Q: An aspartate, lodged with a proline between two cysteines, marks this site on the target, thioredoxin domain-containing protein 17 from Parachela. What does a 67-residue minibinder need here?

Target: MTLDGTSESPSHQVHSHHSAMASPTHLHKASSVFEFRAWGQECHSRIPKFFGYFYGNEDPTTGRSWCPDCVIAEPIIKEALKHAPDGTQMIRTAVGNRDEWKNPENEWRRELKLKCIPTLIKFVEGREVDRLEELDCASPDRVSEFLQDC

Starting binder: PPPSPARLPEFYFQAGRLEYLYRKLFVAGRAKTKKDRERARRILAAQARIAVRRLLGLDDDDWFSSQ

Folding the sequences together gives this model.
């Protein structure tokens, strides 16, 4: 099943009265470092804590990442978000197709020292404080604990 | 080159996904300790539940639909 219901526009982030009150999680989508940093600034201004989830691009027809580890992790991340504390902020971040990710000059490898995907990163007070990588992102216990931790 | 996942019956996609994960956790990952094997089994169980939901058409995957 595809995730095509996700919106990336900052305008939806203004949160209509109904969306903001009904949504326990503020979910954003980025596909560039510029977009990620813009959403990060907005998340930080609301509450100085947010998560970045980094994965390989999804096929628009199937909704599936080219990265098998990301196919495995994404439902676990999604389910854990349903139980995360109210007001949790996450930026879902597509890091590129397979060729773009294999390129050592990929901007995510340079900008966030991203070594692998999937990766989940916690930011507090504008700084990265922890990350989960690869199959840790497929562990329900590890992901739930990570998202609930302060 | 193998066919894209979108061209496979959903059953074969889920079976392939679970087989890939099993090999990664128990063969290549070398789950050697009791703790590692328990963690690996929990990961597989969670993924098997996902596979069952997808095969039964019970999958609610919209990131925003939880409202």
């Amino acid at each position: 099943m595809t995730l095509d219901g996700t919106s990336e526009s900052p305008s939806h982030q203004v949160h209509s009265h109904h969306s903001a009150m009904a949504s326990p999680t503020h979910l954003h989508k980025a596909s560039s470092v510029f977009e990620f940093r813009a959403w990060g600034q907005e998340c930080h201004s609301r509450i100085p804590k947010f998560f970045g989830y980094f994965y390989g691009n999804e096929d628009p027809t199937t909704g599936r990442s080219w990265c098998p580890d990301c196919v495995i992790a994404e439902p676990i991340i999604k389910e854990a978000l349903k139980h995360a504390p109210d007001g949790t902020q996450m930026i879902r971040t597509a890091v590129g197709n397979r060729d773009e990710w294999k390129n050592p000059e990929n901007e995510w490898r340079r900008e966030l020292k991203l070594k692998c995907i999937p990766t989940l990163i916690k930011f507090v007070e504008g700084r990265e404080v922890d990350r989960l990588e690869e199959l840790d992102c497929a562990s329900p216990d590890r992901v739930s604990e990570f998202l609930q931790d302060c | 080159p193998p066919p894209s996942p979108a061209r496979l019956p959903e059953f074969y996609f889920q079976a392939g996904r679970l087989e890939y994960l099993y090999r990664k956790l128990f063969v290549a990952g070398r789950a050697k300790t009791k703790k590692d094997r328990e963690r690996a089994r929990r990961i597989l169980a969670a993924q098997a539940r996902i596979a069952v939901r997808r095969l039964l058409g019970l999958d609610d995957d919209d990131w925003f639909s939880s409202q």

A: That aspartate is the target's D69. The binder lays two helices over it and the nearby surface, and a tail loop reaches toward the target's L27 and L81. Every structure and outcome here is a computer model's forecast, with no laboratory measurement behind it. Each step makes one replacement in the working design, the best binder so far, and is compared with it.

Q: What does Y20→R do in the binder's first helix?

A: Predicted affinity falls sharply. Y20 rests against the target's P68, D69 and I72 and hydrogen-bonds to D69. Arginine could in principle pair with that aspartate, yet the variant has no reliable placement on the target. The ring probably supplies a fit that charge cannot replace, and Y20 stays.

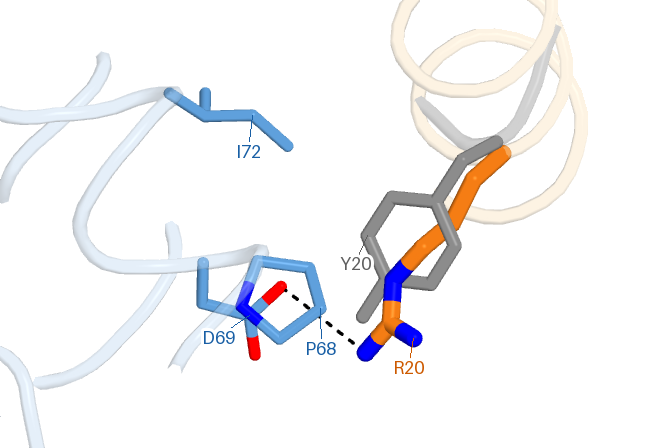
Y20→R beside the target's P68, D69 and I72, with the old side chain gray, the new one orange and target residues blue. These views use one predicted model apiece and draw its polar contacts as dashes; the discussion ignores those that don't recur across predictions.

Q: And Q47→A, in the second helix?

A: The prediction is about level, so Q47 stays. Glutamine touches the target's I72 and hydrogen-bonds to its backbone, while alanine makes no lasting contact. Elsewhere, the binder's R54 meets the target's P75 and its W63 meets the target's Y53. Either the hydrogen bond is worth little or these gains offset it.

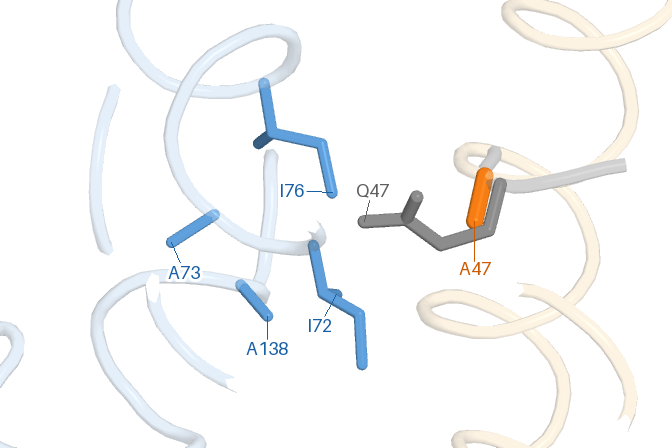
Q47→A near the target's I72, A73, I76 and A138.

Q: How does R54→Y fare, farther along that helix?

A: Predicted affinity hardly moves. R54 has no consistent partner, whereas tyrosine leans on the target's P75, as aromatic rings often do with proline. The binder's R53 also gains a salt bridge to the target's E79. The added contacts bring no clear benefit, and R54 remains.

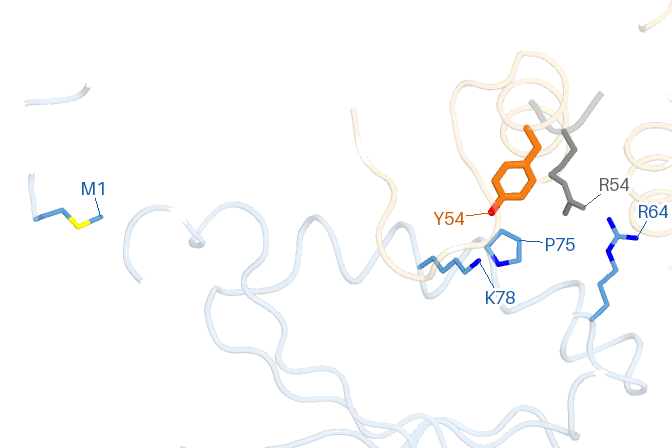
R54→Y with the target's M1, R64, P75 and K78.

Q: What about Q67→E, at the tip of the tail?

A: It performs much the same in silico. Neither side chain holds a steady contact with the target, so the new charge apparently has little to act on. The working design is unchanged.

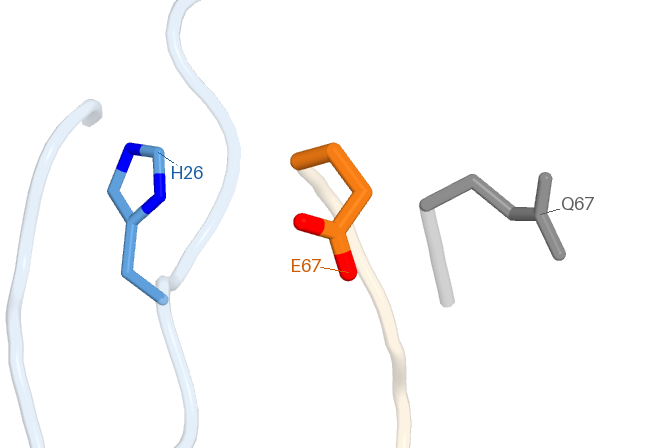
Q67→E near the target's H26, with the old binder laid onto the new pose.

Q: What happens with W63→F, also in the tail?

A: The two come out roughly even in the prediction. W63 touches the target's L27, E74, I77, K78, L81 and R92 and hydrogen-bonds to E74. Phenylalanine, smaller and without a ring NH, keeps only L27 and K78. However, the pose shifts: the binder's F64 picks up E74 and I77, and its D60 forms a salt bridge with the target's K82. The tail seems to compensate by rearranging. W63 is retained.

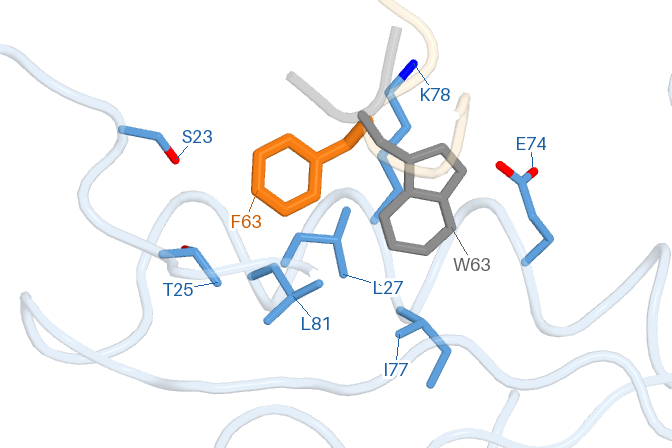
W63→F among the target's S23, T25, L27, E74, I77, K78 and L81.

Q: Back in the first helix, what does Y20→L give?

A: It comes out behind in the prediction, and the model finds no dependable pose for it. Leucine is hydrophobic, but lacks the flat ring that lies against the target's P68 and I72 and the hydroxyl that can bond to D69. Hydrophobicity alone appears insufficient, so tyrosine stays.

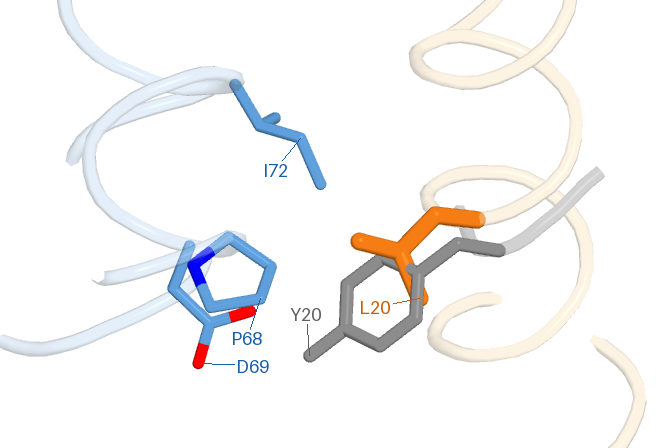
Y20→L beside the target's P68, D69 and I72.

Q: And I50→R, in the second helix?

A: This replacement is predicted to destabilize the complex. I50 sits against the target's P75, a nonpolar pairing, while the arginine variant cannot be placed with confidence. A long, charged side chain plausibly suits that surface poorly. I50 is kept.

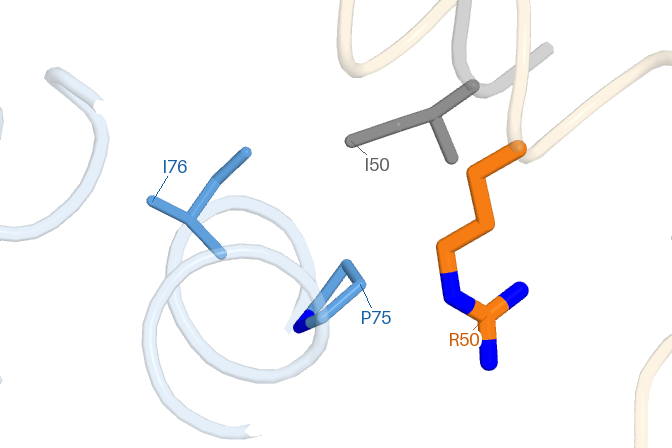
I50→R next to the target's P75 and I76.

Q: What is the effect of K24→L, one turn from Y20?

A: It underperforms in silico by a wide margin. K24 forms a salt bridge with the target's D69 and also lies against L135. Leucine might suit L135 but cannot pair with an aspartate, and no trustworthy pose emerges. The lost charge is a likely cause, and K24 stays.

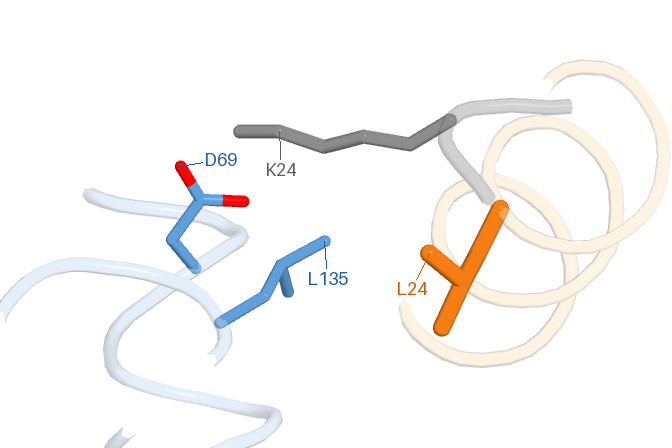
K24→L near the target's D69 and L135, with the variant laid onto the earlier design's pose.

Q: How about I43→M, in the second helix?

A: Predicted affinity rises. Isoleucine touches the target's A138 and S139, and the longer, unbranched methionine keeps both while reaching L135. The binder's R54 gains a salt bridge to the target's E74, although its R39 loses one to D136, and K24 and Q47 lose some packing. The extra nonpolar reach may explain the net gain. M43 joins the working design.

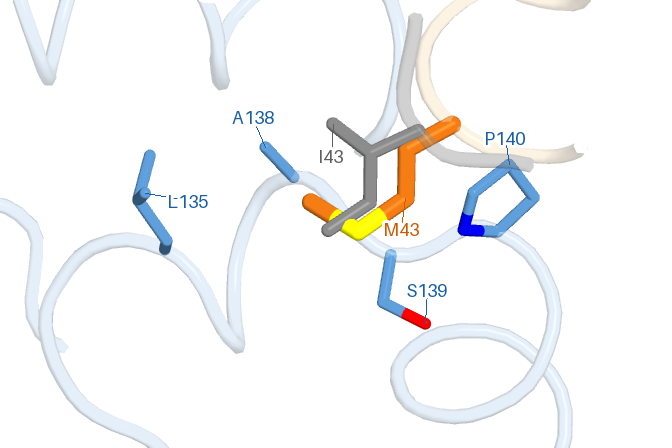
I43→M with the target's L135, A138, S139 and P140.

Q: On that design, what does K24→E do?

A: The variant falls behind in the prediction and is set aside. Glutamate still touches the target's L135, but the salt bridge to D69 is gone. The binder's M43 also loses L135, and its F64 loses the target's L27. Since both a neutral and an acidic residue fare worse, position 24 seems to need a positive partner for D69.

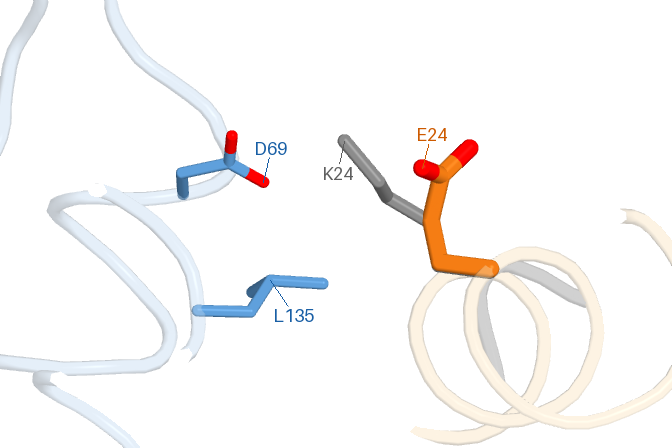
K24→E near the target's D69 and L135.

Q: What does F64→W do in the tail?

A: It is predicted to stabilize the complex. F64 touches the target's T25, L27 and L81. Tryptophan gives up T25 but adds E74, I77, K78, M90 and R92, and hydrogen-bonds to E74. The neighboring W63 cedes E74 and I77 and gains the target's K82. The two large rings now share the patch, probably covering it better, and W64 is carried forward.

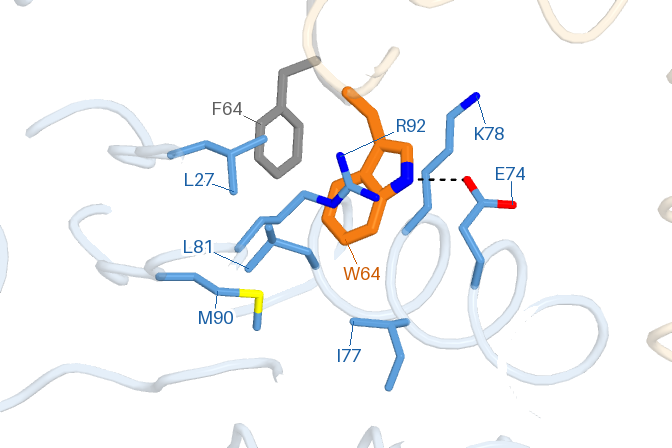
F64→W among the target's L27, E74, I77, K78, L81, M90 and R92, with the old binder laid onto the new pose.

Q: With M43 and W64 in place, how does Y20→R fare?

A: It comes out far behind in the prediction. This time there is a pose to inspect: arginine still touches the target's P68 and I72, but loses the hydrogen bond to D69 and forms no salt bridge in its place. The binder's R17 also loses its contact with I72. This suggests that tyrosine's shape and hydrogen bond matter beyond simply occupying the spot. Y20 stays.

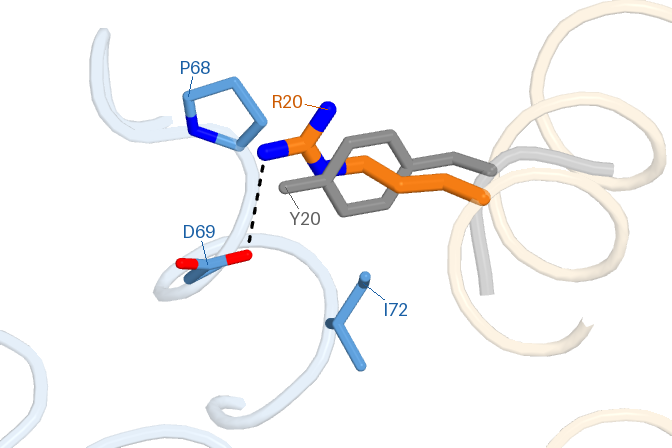
Y20→R in the updated binder, beside the target's P68, D69 and I72.

Q: And R17→M, in the same helix?

A: It outperforms the working design in silico. R17 lies on the target's V71 and I72, which offer its charge no partner. Methionine keeps both and adds P68, so an uncharged, flexible chain appears to suit this nonpolar patch better. Other contacts reshuffle, including the loss of the salt bridge from the binder's R54 to the target's E74. M17 is adopted.

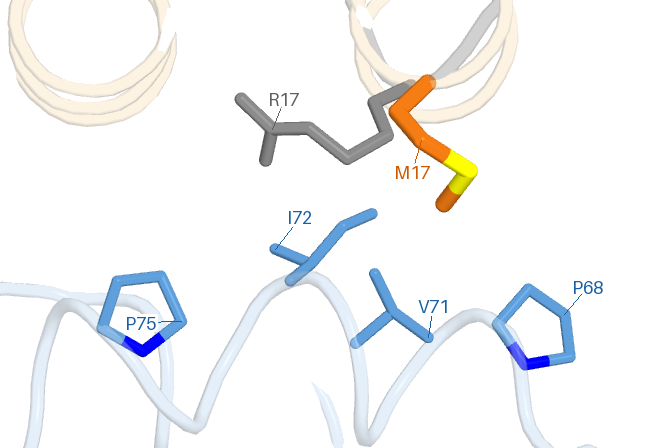
R17→M with the target's P68, V71, I72 and P75.

Q: What about K24→R?

A: Predicted affinity is essentially unchanged. Arginine preserves both the salt bridge to the target's D69 and the contact with L135, which supports the idea that positive charge is what counts here. With no clear gain, lysine remains.

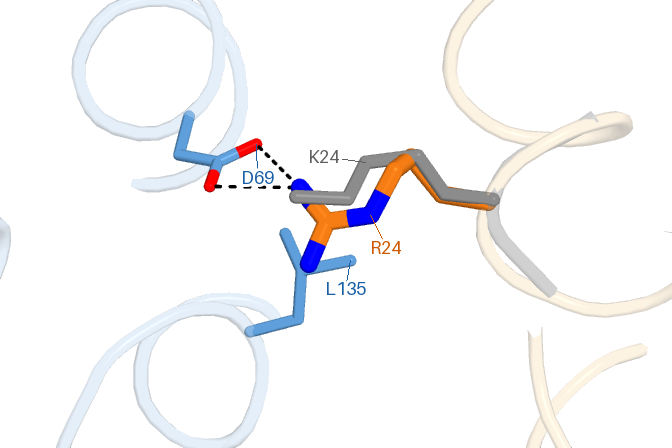
K24→R near the target's D69 and L135.

Q: How does E10→D compare, early in the first helix?

A: It is a near tie in the prediction. The shorter aspartate still forms the salt bridge with the target's R64, so either acid seems to serve. At the far end, the binder's Q67 loses a contact with the target's K29. E10 stays.

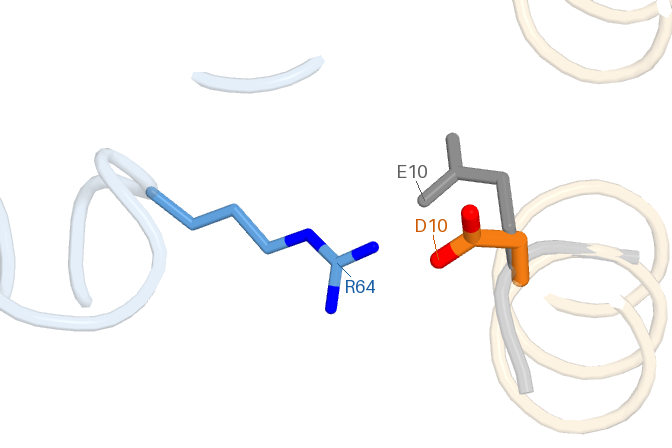
E10→D beside the target's R64.

Q: And D60→E, in the tail?

A: It is predicted to leave the complex about as stable. Neither acid has a steady target contact. The binder's W64 gains the target's I77, while its D61 loses a salt bridge to K78 and its Q67 loses K29, with no apparent net effect. D60 is kept.

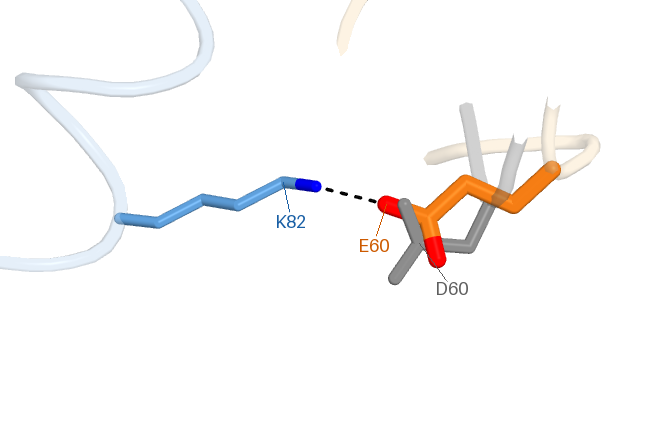
D60→E near the target's K82.

Q: Which design is best overall?

A: The one carrying I43→M, F64→W and R17→M. It comes out far ahead of the start in the prediction, with a confidently modelled interface.

Final binder: PPPSPARLPEFYFQAGMLEYLYRKLFVAGRAKTKKDRERARRMLAAQARIAVRRLLGLDDDDWWSSQ

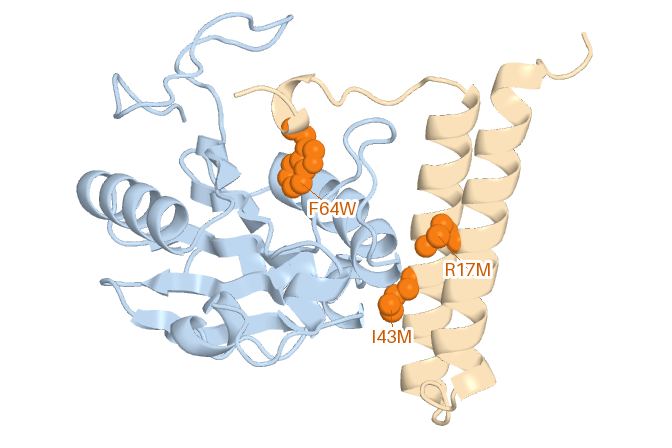
The final complex, with the target pale blue, the binder pale orange and the side chains that differ from the start as orange spheres.

Q: So what does this target want from a binder?

A: The predictions favor two partners for the target's D69: tyrosine at binder position 20, which also covers P68 and I72, and lysine or arginine at 24. Around them they favor nonpolar side chains, with methionine at 17 on the target's P68, V71 and I72, methionine at 43 reaching L135, and isoleucine at 50 on P75. In the tail, they favor tryptophan at 64, alongside W63, to cover the target's L27, K78 and L81 and hydrogen-bond to E74.

Either acid at binder position 10 pairs with the target's R64, and the replacements tried at 47, 54, 60, 63 and 67 make little predicted difference. What the predictions disfavor is arginine or leucine at 20, losing the positive charge at 24, and arginine against the nonpolar surfaces facing 17 and 50.